# Nanobody mutations at the helix and strand surface of a phage CYTH-like phosphatase

The nanobody covered a surface of a CYTH-like phosphatase from an unclassified Caudoviricetes phage, comprising one face of a helix, the neighbouring strands and nearby loops. The helix presented hydrophobic and acidic side chains, and the strands aromatic and basic ones. All structures and binding effects described here were computed, not measured.

Target sequence, possibly one domain of the protein: MALEIERRWLIDLDKVPSGLISNENTVYIRQFYDKDKVRFRYQKNRTDNNVTCFKTIKTGEGLVRTENENIISVEIFLQKYEESSAPEMVIKERVKIPFHDVIIELDRFYYLGDLVIAEIEFPDEVSANNFTNIPDWFGKEITNEKGLSNYDLFVKINKE

Starting nanobody: QVQLQESGGGLVQAGGSLRLSCAASGRTLGDDILGWFRQAPGTEREFVAAILWDTGTAYYADSVKGRFTISIDKAKNTVYLQMNSLKPEDTAVYYCAADIRGGNRRGYDYWGQGTQVTVSS

Folding the sequences together gives this model.
Amino acid sequence: MALEIERRWLIDLDKVPSGLISNENTVYIRQFYDKDKVRFRYQKNRTDNNVTCFKTIKTGEGLVRTENENIISVEIFLQKYEESSAPEMVIKERVKIPFHDVIIELDRFYYLGDLVIAEIEFPDEVSANNFTNIPDWFGKEITNEKGLSNYDLFVKINKE
Amino acid sequence: QVQLQESGGGLVQAGGSLRLSCAASGRTLGDDILGWFRQAPGTEREFVAAILWDTGTAYYADSVKGRFTISIDKAKNTVYLQMNSLKPEDTAVYYCAADIRGGNRRGYDYWGQGTQVTVSS
Repeated sequence: MALEIERRWLIDLDKVPSGLISNENTVYIRQFYDKDKVRFRYQKNRTDNNVTCFKTIKTGEGLVRTENENIISVEIFLQKYEESSAPEMVIKERVKIPFHDVIIELDRFYYLGDLVIAEIEFPDEVSANNFTNIPDWFGKEITNEKGLSNYDLFVKINKE
Repeated sequence: QVQLQESGGGLVQAGGSLRLSCAASGRTLGDDILGWFRQAPGTEREFVAAILWDTGTAYYADSVKGRFTISIDKAKNTVYLQMNSLKPEDTAVYYCAADIRGGNRRGYDYWGQGTQVTVSS
């Protein structure tokens, strides 16, 4: 079990500087949650088509969360999908953008009204709180906003 | 906009084999999940096997594991179900289904019309 310290912002894709998004730094992600709120993720690297799957449990909200993540086989991912009655998945493309001493993870969600979210993970709370070099193309900070977590989006698309 | 067409069903004696095909048309498959389901009269539809198109990784229901094999031919945009050591309990209408990115994103949103498999004792 590890701490995840993360800040999040809404992004207008039209404001993202040209050249930051390419297949070379992009991963394709599909994910769903089971009845116990365990997340199963399929992740494909667009450069080499390498696939990694994850089983993840996150607890908490906002800046600091507890995370337990394990690599699982593609077969286990598919097993859990079928056992969960093949729910609608949250689908996104993630681009990793180096920025000073951090990495911006820019998520472009499919089928969610052009939703784009940037995330930055920090080694500790002090680093997160001291990060003030916010790119001018970042929008509203949503670190503490409810309703925009991957789980919240998953629940929303499966209720409709 | 995707269409699934099953074929290969029929009557076979217990212990025999059949190969079902499911041809997909309307788009090239990619990051999609294809599955086989079956339904006997008076029962709920049950999962048989699934395959991730991109990796070829398969998962099977316990009732068919070791006897059935799901496979793909990417050039023909087709999924197969090889059914060996068939039992009367395998008698059902078999459906091909797909979770296709770019559709309505409703899990298995696309279904074929089904093909009857009858296993006689």

Residues are numbered sequentially along each chain, without an antibody numbering scheme. Each trial placed mutations in the template, meaning the best binder so far, and was compared with it.

## CDR2 and CDR3 against the helix and loops

Trial 1, A50N/Y59R/R101G, left predicted binding essentially unchanged, and the template was retained. Binder Asn50 formed a hydrogen bond to target Glu82, where alanine had rested against Glu82 and Leu78. Binder Arg59 kept target Leu78 and Gln79 but no longer reached Glu82. Gly101 gave up the binder arginine's packing against target Ile91 and Tyr111, although the backbone of nearby Gly103 bonded to Tyr111. Gains and losses may have cancelled.

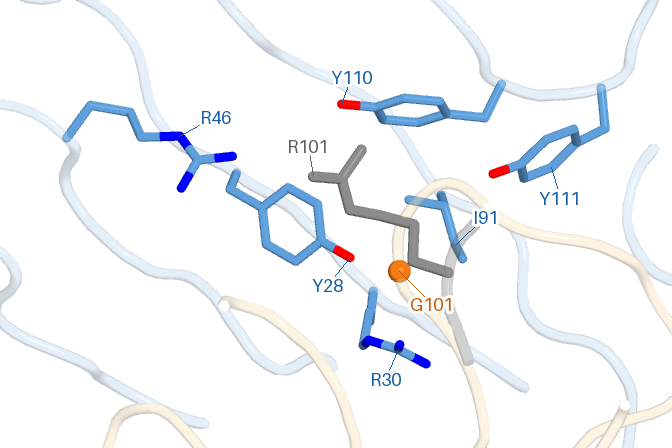
R101G near target Tyr28, Arg30, Ile91 and Tyr111, with the old side chain gray, the new one orange and target residues blue. Dashes in these pictures mark polar contacts in a single prediction; the text counts only contacts that most of the models share.

In trial 2, D99N/R106K came out behind in the prediction. Asn99 in the binder's CDR3 preserved the hydrogen bond to target Tyr81 but, being neutral, could not keep the aspartate's salt bridge with target Arg30. Binder Lys106 retained a backbone hydrogen bond to target Glu88 without the arginine's packing. The missing charge pair was a plausible cause, though the mutations were not tested apart.

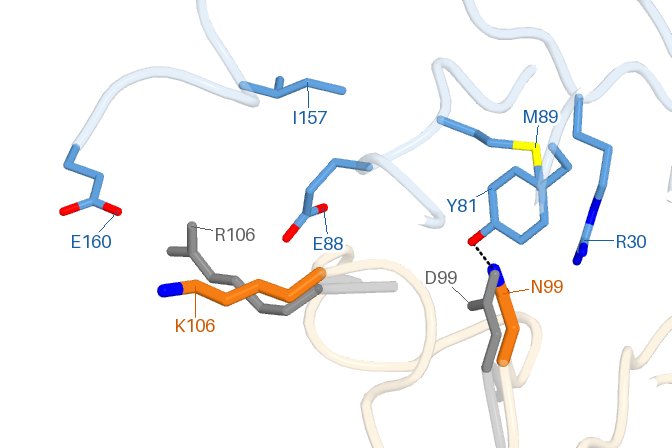
D99N/R106K with target Arg30, Tyr81 and Glu88.

Trial 3, R105I/R106E, gave a predicted loss. Binder Arg105 had lain against target Tyr111, whereas isoleucine only grazed target Glu88. Binder Glu106 made no lasting contact, forfeiting the arginine's packing and backbone bond with Glu88. Replacing two positive charges with a neutral and a negative group probably suited this acidic loop poorly.

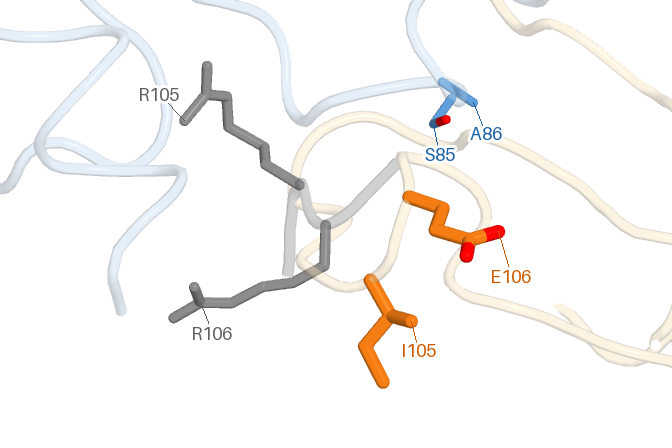
R105I/R106E near target Ser85 and Ala86, with the old binder superposed on the new pose.

T57S/R101Y, in trial 4, produced a predicted gain and became the template. Binder Ser57 kept the threonine's contact with target Val74 but not with Glu75. Position 101 moved away from target Ile91 and Tyr111, its new ring lying against target Tyr28 and hydrogen bonding to Arg46. A neutral aromatic may have suited these basic surroundings better than arginine. Binder Leu52 also reached Val74, while binder Arg106 lost its backbone bond to target Glu88.

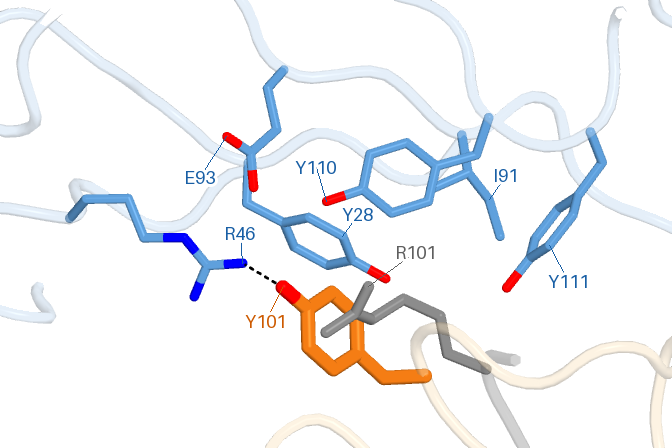
R101Y with target Tyr28, Arg46, Ile91 and Tyr111.

## The helix face around Tyr81 and Glu82

Trial 5, A50K/D99I, brought a large predicted loss, and the complex could not be modelled reliably. In the template, binder Ala50 sat against target Glu82, and binder Asp99 bonded to target Arg30 and Tyr81. Isoleucine could supply neither polar interaction, and lysine may have been too long for the alanine's space despite the nearby acid.

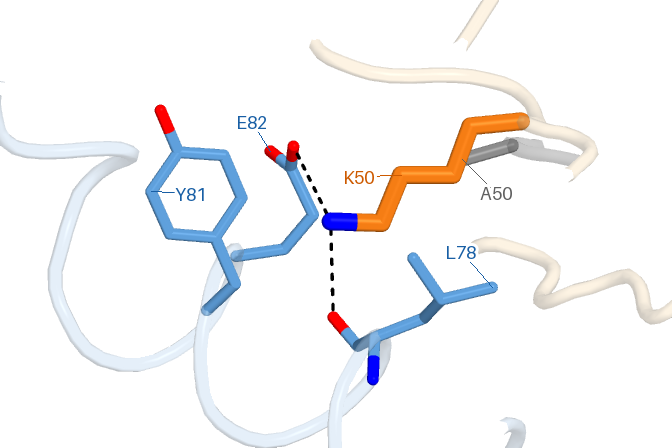
A50K beside target Leu78, Tyr81 and Glu82.

With Y59F/D99S, trial 6 came out far behind in the prediction. Binder Phe59 covered target Leu78, Gln79 and Glu82 just as tyrosine had. Binder Ser99 still bonded to target Tyr81 and lay against it, but the salt bridge with target Arg30 was gone. This pointed to the charge at position 99, without excluding a role for the missing tyrosine hydroxyl.

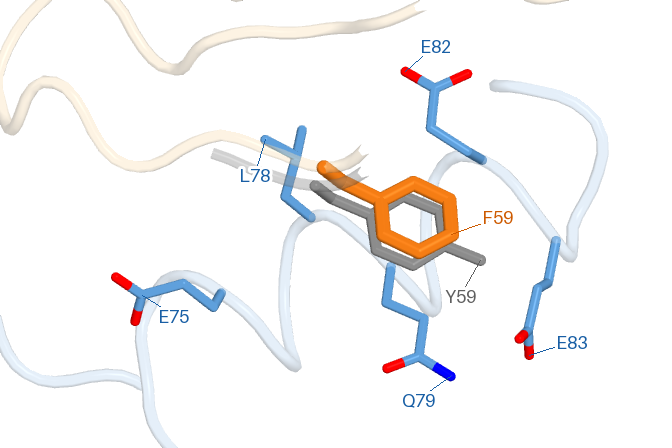
Y59F against target Leu78, Gln79 and Glu82.

A predicted loss followed Y59W/G103L/Y108R in trial 7. Although larger than tyrosine, binder Trp59 kept only target Leu78, releasing Gln79 and Glu82. Binder Leu103 lacked the glycine's backbone bond to target Tyr111. Binder Tyr108 had lain across target Tyr81, Glu82 and Ala86 and hydrogen bonded to Glu82, whereas arginine merely brushed Ala86. A complementary charge apparently did not replace a well-seated ring.

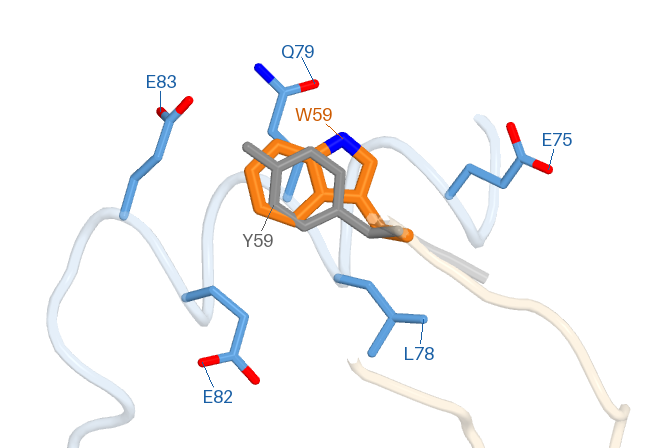
Y59W against target Leu78, Gln79 and Glu82.

## The patch between helix and strands, and its basic rim

Trial 8, L52F/Y101P, came out ahead in the prediction and was carried forward. Leucine at CDR2 position 52 had contacted target Tyr42 and Val74, and phenylalanine extended this to Arg30, Phe77 and Leu78, probably filling the largely hydrophobic patch more completely. Binder Pro101 exchanged the tyrosine's contacts with target Tyr28 and Arg46 for packing against target Arg30, Ile91 and Tyr110. Proline may also have steadied CDR3, where Asp99 gained a backbone bond to target Arg30.

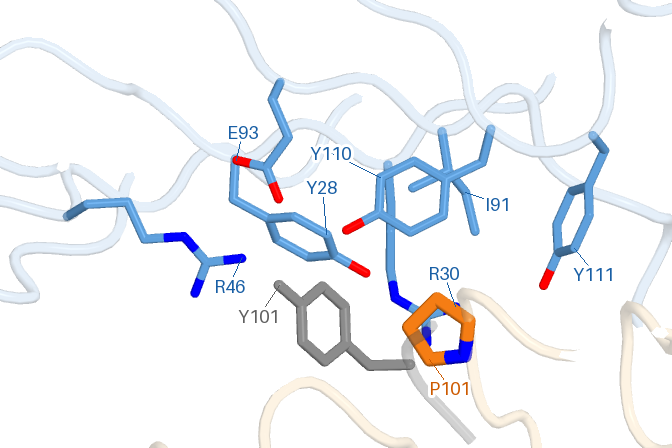
Y101P among target Tyr28, Arg30, Arg46, Ile91 and Tyr110.

In trial 9, G30S/D31N/T55V yielded a predicted gain and replaced the template. Binder position 30 made no persistent contact as either residue. Asn31 in CDR1 kept its contact with target Tyr28 and its backbone bond to target Arg30, but traded salt bridges with target Lys44 and Arg46 for a hydrogen bond to Lys44. Binder Val55, with a methyl in place of the threonine hydroxyl, touched target Val74 as well as Val51. This nonpolar contact may have outweighed the lost charge. Binder Pro101 also shifted from target Tyr110 to Tyr111, and binder Asp99 lost its recent backbone bond.

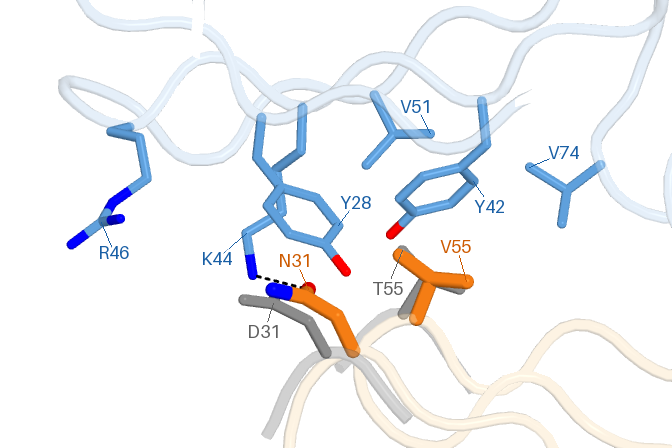
D31N/T55V with target Tyr28, Lys44, Arg46, Val51 and Val74.

Trial 10, I33A/I51V/F52R, fell far behind in the prediction and gave no dependable model of the complex. In the template, binder Ile33 covered target Leu78 and Tyr81, binder Phe52 filled the adjacent patch, and binder Ile51 hardly met the target. Shortening the first and putting a charge in the second probably disrupted the hydrophobic centre of the interface.

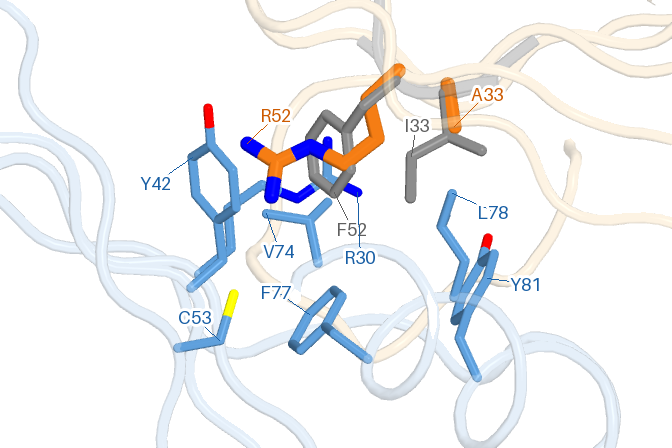
F52R/I33A near target Tyr42, Val74, Phe77, Leu78 and Tyr81, with the variant superposed on the earlier pose.

S30G/N31E/F52M, in trial 11, came out ahead in the prediction and became the template. Binder position 30 again made no stable contact. Binder Glu31 restored the salt bridges with target Lys44 and Arg46 and kept the Tyr28 contact and Arg30 backbone bond. Longer than the original aspartate, it also lay along target Tyr42 and Lys44. Binder Met52 matched the phenylalanine's contacts with target Tyr42, Val74, Phe77 and Leu78. The contacts therefore suggested glutamate as the main contributor, though it was not tested alone.

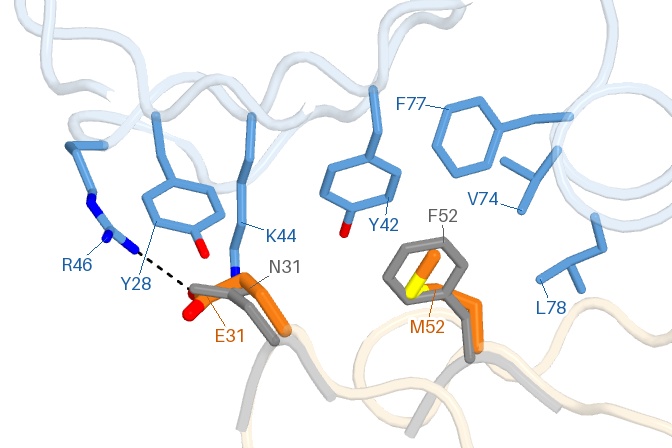
N31E/F52M with target Tyr42, Lys44, Arg46, Val74, Phe77 and Leu78.

## The surface around Leu78 and its margins

Trial 12, I33V/D99F/G102P, resulted in a large predicted loss. The shorter binder Val33 kept target Leu78 but no longer reached Tyr81. Binder Phe99 touched target Met89 instead of bonding to Arg30 and Tyr81. Binder Pro102 met target Tyr110, where glycine had only skimmed Tyr111, and binder Glu31 and Pro101 slipped from target Tyr42 and Arg30, respectively. The new nonpolar contacts seemingly could not replace the hold on Arg30 and Tyr81.

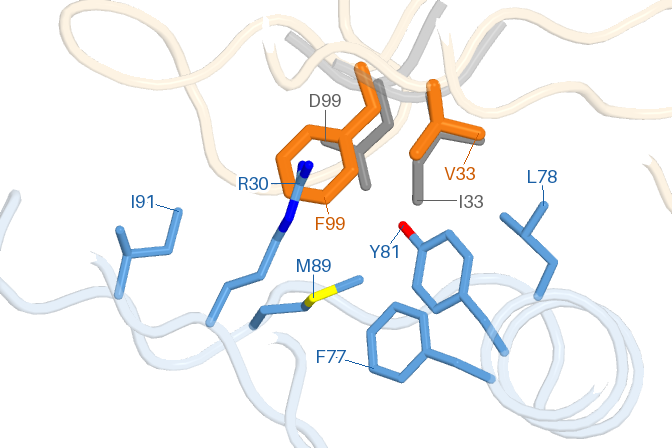
D99F/I33V with target Arg30, Leu78, Tyr81 and Met89.

For I33W/R106A, trial 13, the prediction was a large loss. Binder Trp33 reached target Arg30, Phe77, Leu78 and Met89 but lost the isoleucine's contact with Tyr81. Binder Ala106 made a backbone bond to target Glu88, where arginine had been only marginally engaged. Meanwhile, binder Glu31, Val55 and Tyr59 lost touch with target Tyr42, Val74 and Glu75, respectively. The bulky indole may have gained its contacts by displacing the surrounding interface.

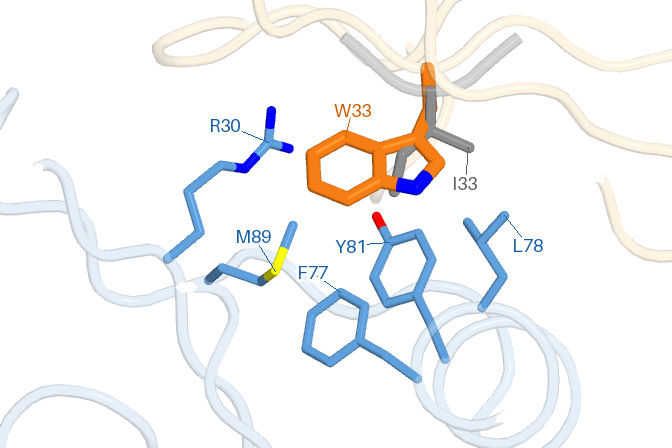
I33W among target Arg30, Phe77, Leu78, Tyr81 and Met89.

In trial 14, Y59K/R105H came out far behind in the prediction. Binder Tyr59 had spanned target Glu75, Leu78, Gln79 and Glu82, whereas lysine kept only Gln79 and formed no salt bridge. Binder position 105 remained peripheral, and binder Glu31 and Pro101 parted from target Tyr42 and Tyr111, respectively. Reduced coverage of the helix was a likely cause. Arginine at 59 had been tolerated in trial 1, but it retained Leu78 and came with a new bond to Glu82 from binder Asn50.

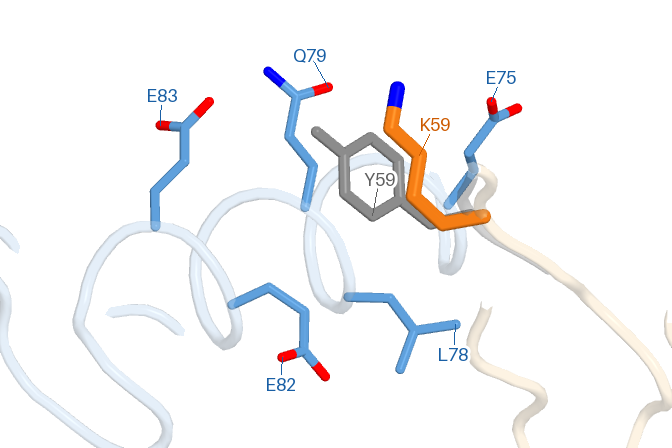
Y59K beside target Glu75, Leu78, Gln79 and Glu82.

Trial 15, I51W/M52L, led to a predicted loss. Binder Leu52 touched the same residues as methionine, target Tyr42, Val74, Phe77 and Leu78, and position 51 still only grazed Leu78. Binder Lys65 gained a salt bridge with target Glu75, while binder Pro101 lost target Arg30. These contacts did not clearly explain the outcome.

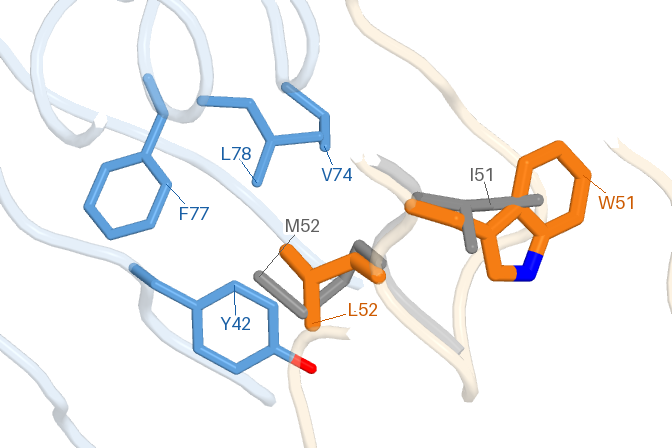
M52L/I51W with target Tyr42, Val74, Phe77 and Leu78.

A large predicted loss accompanied E31M/Y108L in trial 16, for which no trustworthy binding arrangement emerged. Methionine could not reproduce binder Glu31's salt bridges with target Lys44 and Arg46. Leucine lacked the ring and hydroxyl with which binder Tyr108 had engaged target Tyr81, Glu82 and Ala86. Since neutral Asn31 had been accepted earlier, the loss of charge alone was probably not the whole explanation.

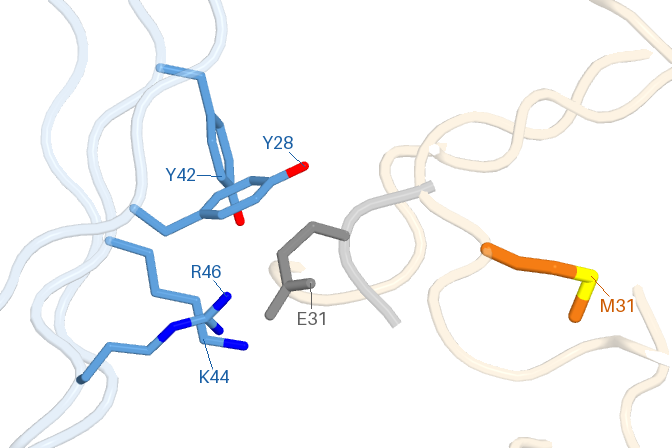
E31M near target Tyr28, Tyr42, Lys44 and Arg46, with the variant superposed on the earlier pose.

Trial 17, I33V/Y59G/R105G, ended far behind in the prediction. Binder Val33 again failed to reach target Tyr81, and binder Gly59 kept only faint contact with the helix that tyrosine had covered. Position 105 stayed marginal. Binder Glu31, Met52 and Val55 also lost target Tyr42, Phe77 and Val74, respectively, suggesting that trimming side chains on the helix loosened their neighbours.

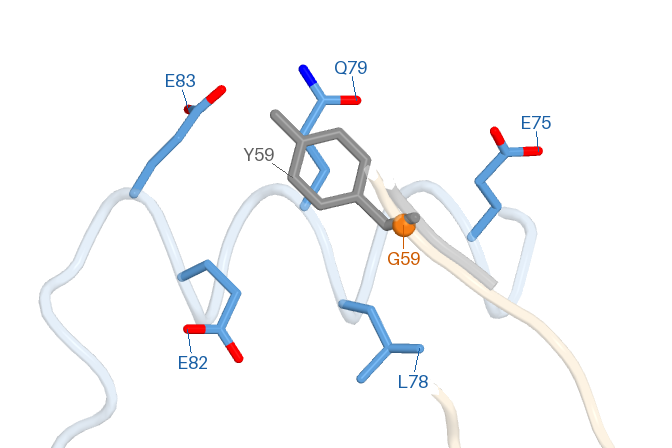
Y59G beside target Glu75, Leu78, Gln79 and Glu82.

## What the target wants from a binder

The best design was the template from trial 11, which differed from the start by D31E/L52M/T55V/T57S/R101P. It came out far ahead of the starting nanobody in the prediction, and its interface was modelled with confidence.

Final sequence: QVQLQESGGGLVQAGGSLRLSCAASGRTLGEDILGWFRQAPGTEREFVAAIMWDVGSAYYADSVKGRFTISIDKAKNTVYLQMNSLKPEDTAVYYCAADIPGGNRRGYDYWGQGTQVTVSS

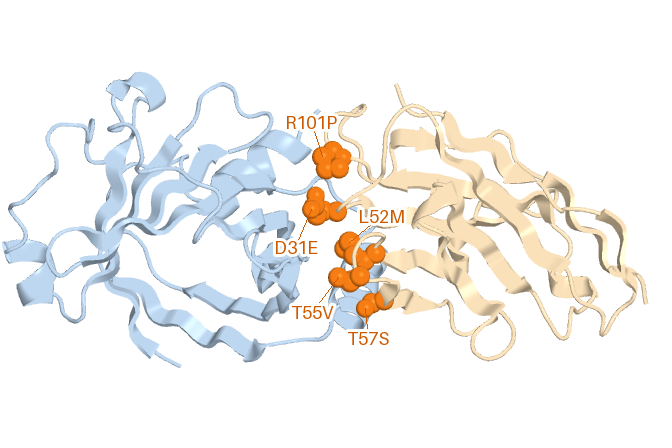
The final complex, with the target pale blue, the binder pale orange and side chains that differ from the start as orange spheres.

The predictions favored a hydrophobic centre bordered by well-placed acids, although mutations always came in groups and individual roles remain inferences. At the centre, they favored binder Ile33 against target Leu78 and Tyr81, methionine or phenylalanine at 52 against target Tyr42, Val74, Phe77 and Leu78, and Val55 against target Val51 and Val74. Binder Tyr59 and Tyr108 covered the helix, with framework Phe47 beside target Glu82. Binder Ser57 sufficed against target Val74, and Pro101 fitted against target Arg30, Ile91 and Tyr111.

On the basic strands, the predictions favored binder Asp99, paired with target Arg30 and Tyr81, and binder Glu31, paired with target Lys44 and Arg46. Binder Asp54, never varied, also engaged target Lys44 and Tyr42. Every variant that replaced Asp99, Ile33 or Tyr108 came out behind. The changes to avoid, on these predictions, were removing the acid at 99, shrinking or enlarging 33, placing a charge at 52, and trading the helix-facing tyrosines for glycine or for positive side chains chosen only to match nearby glutamates.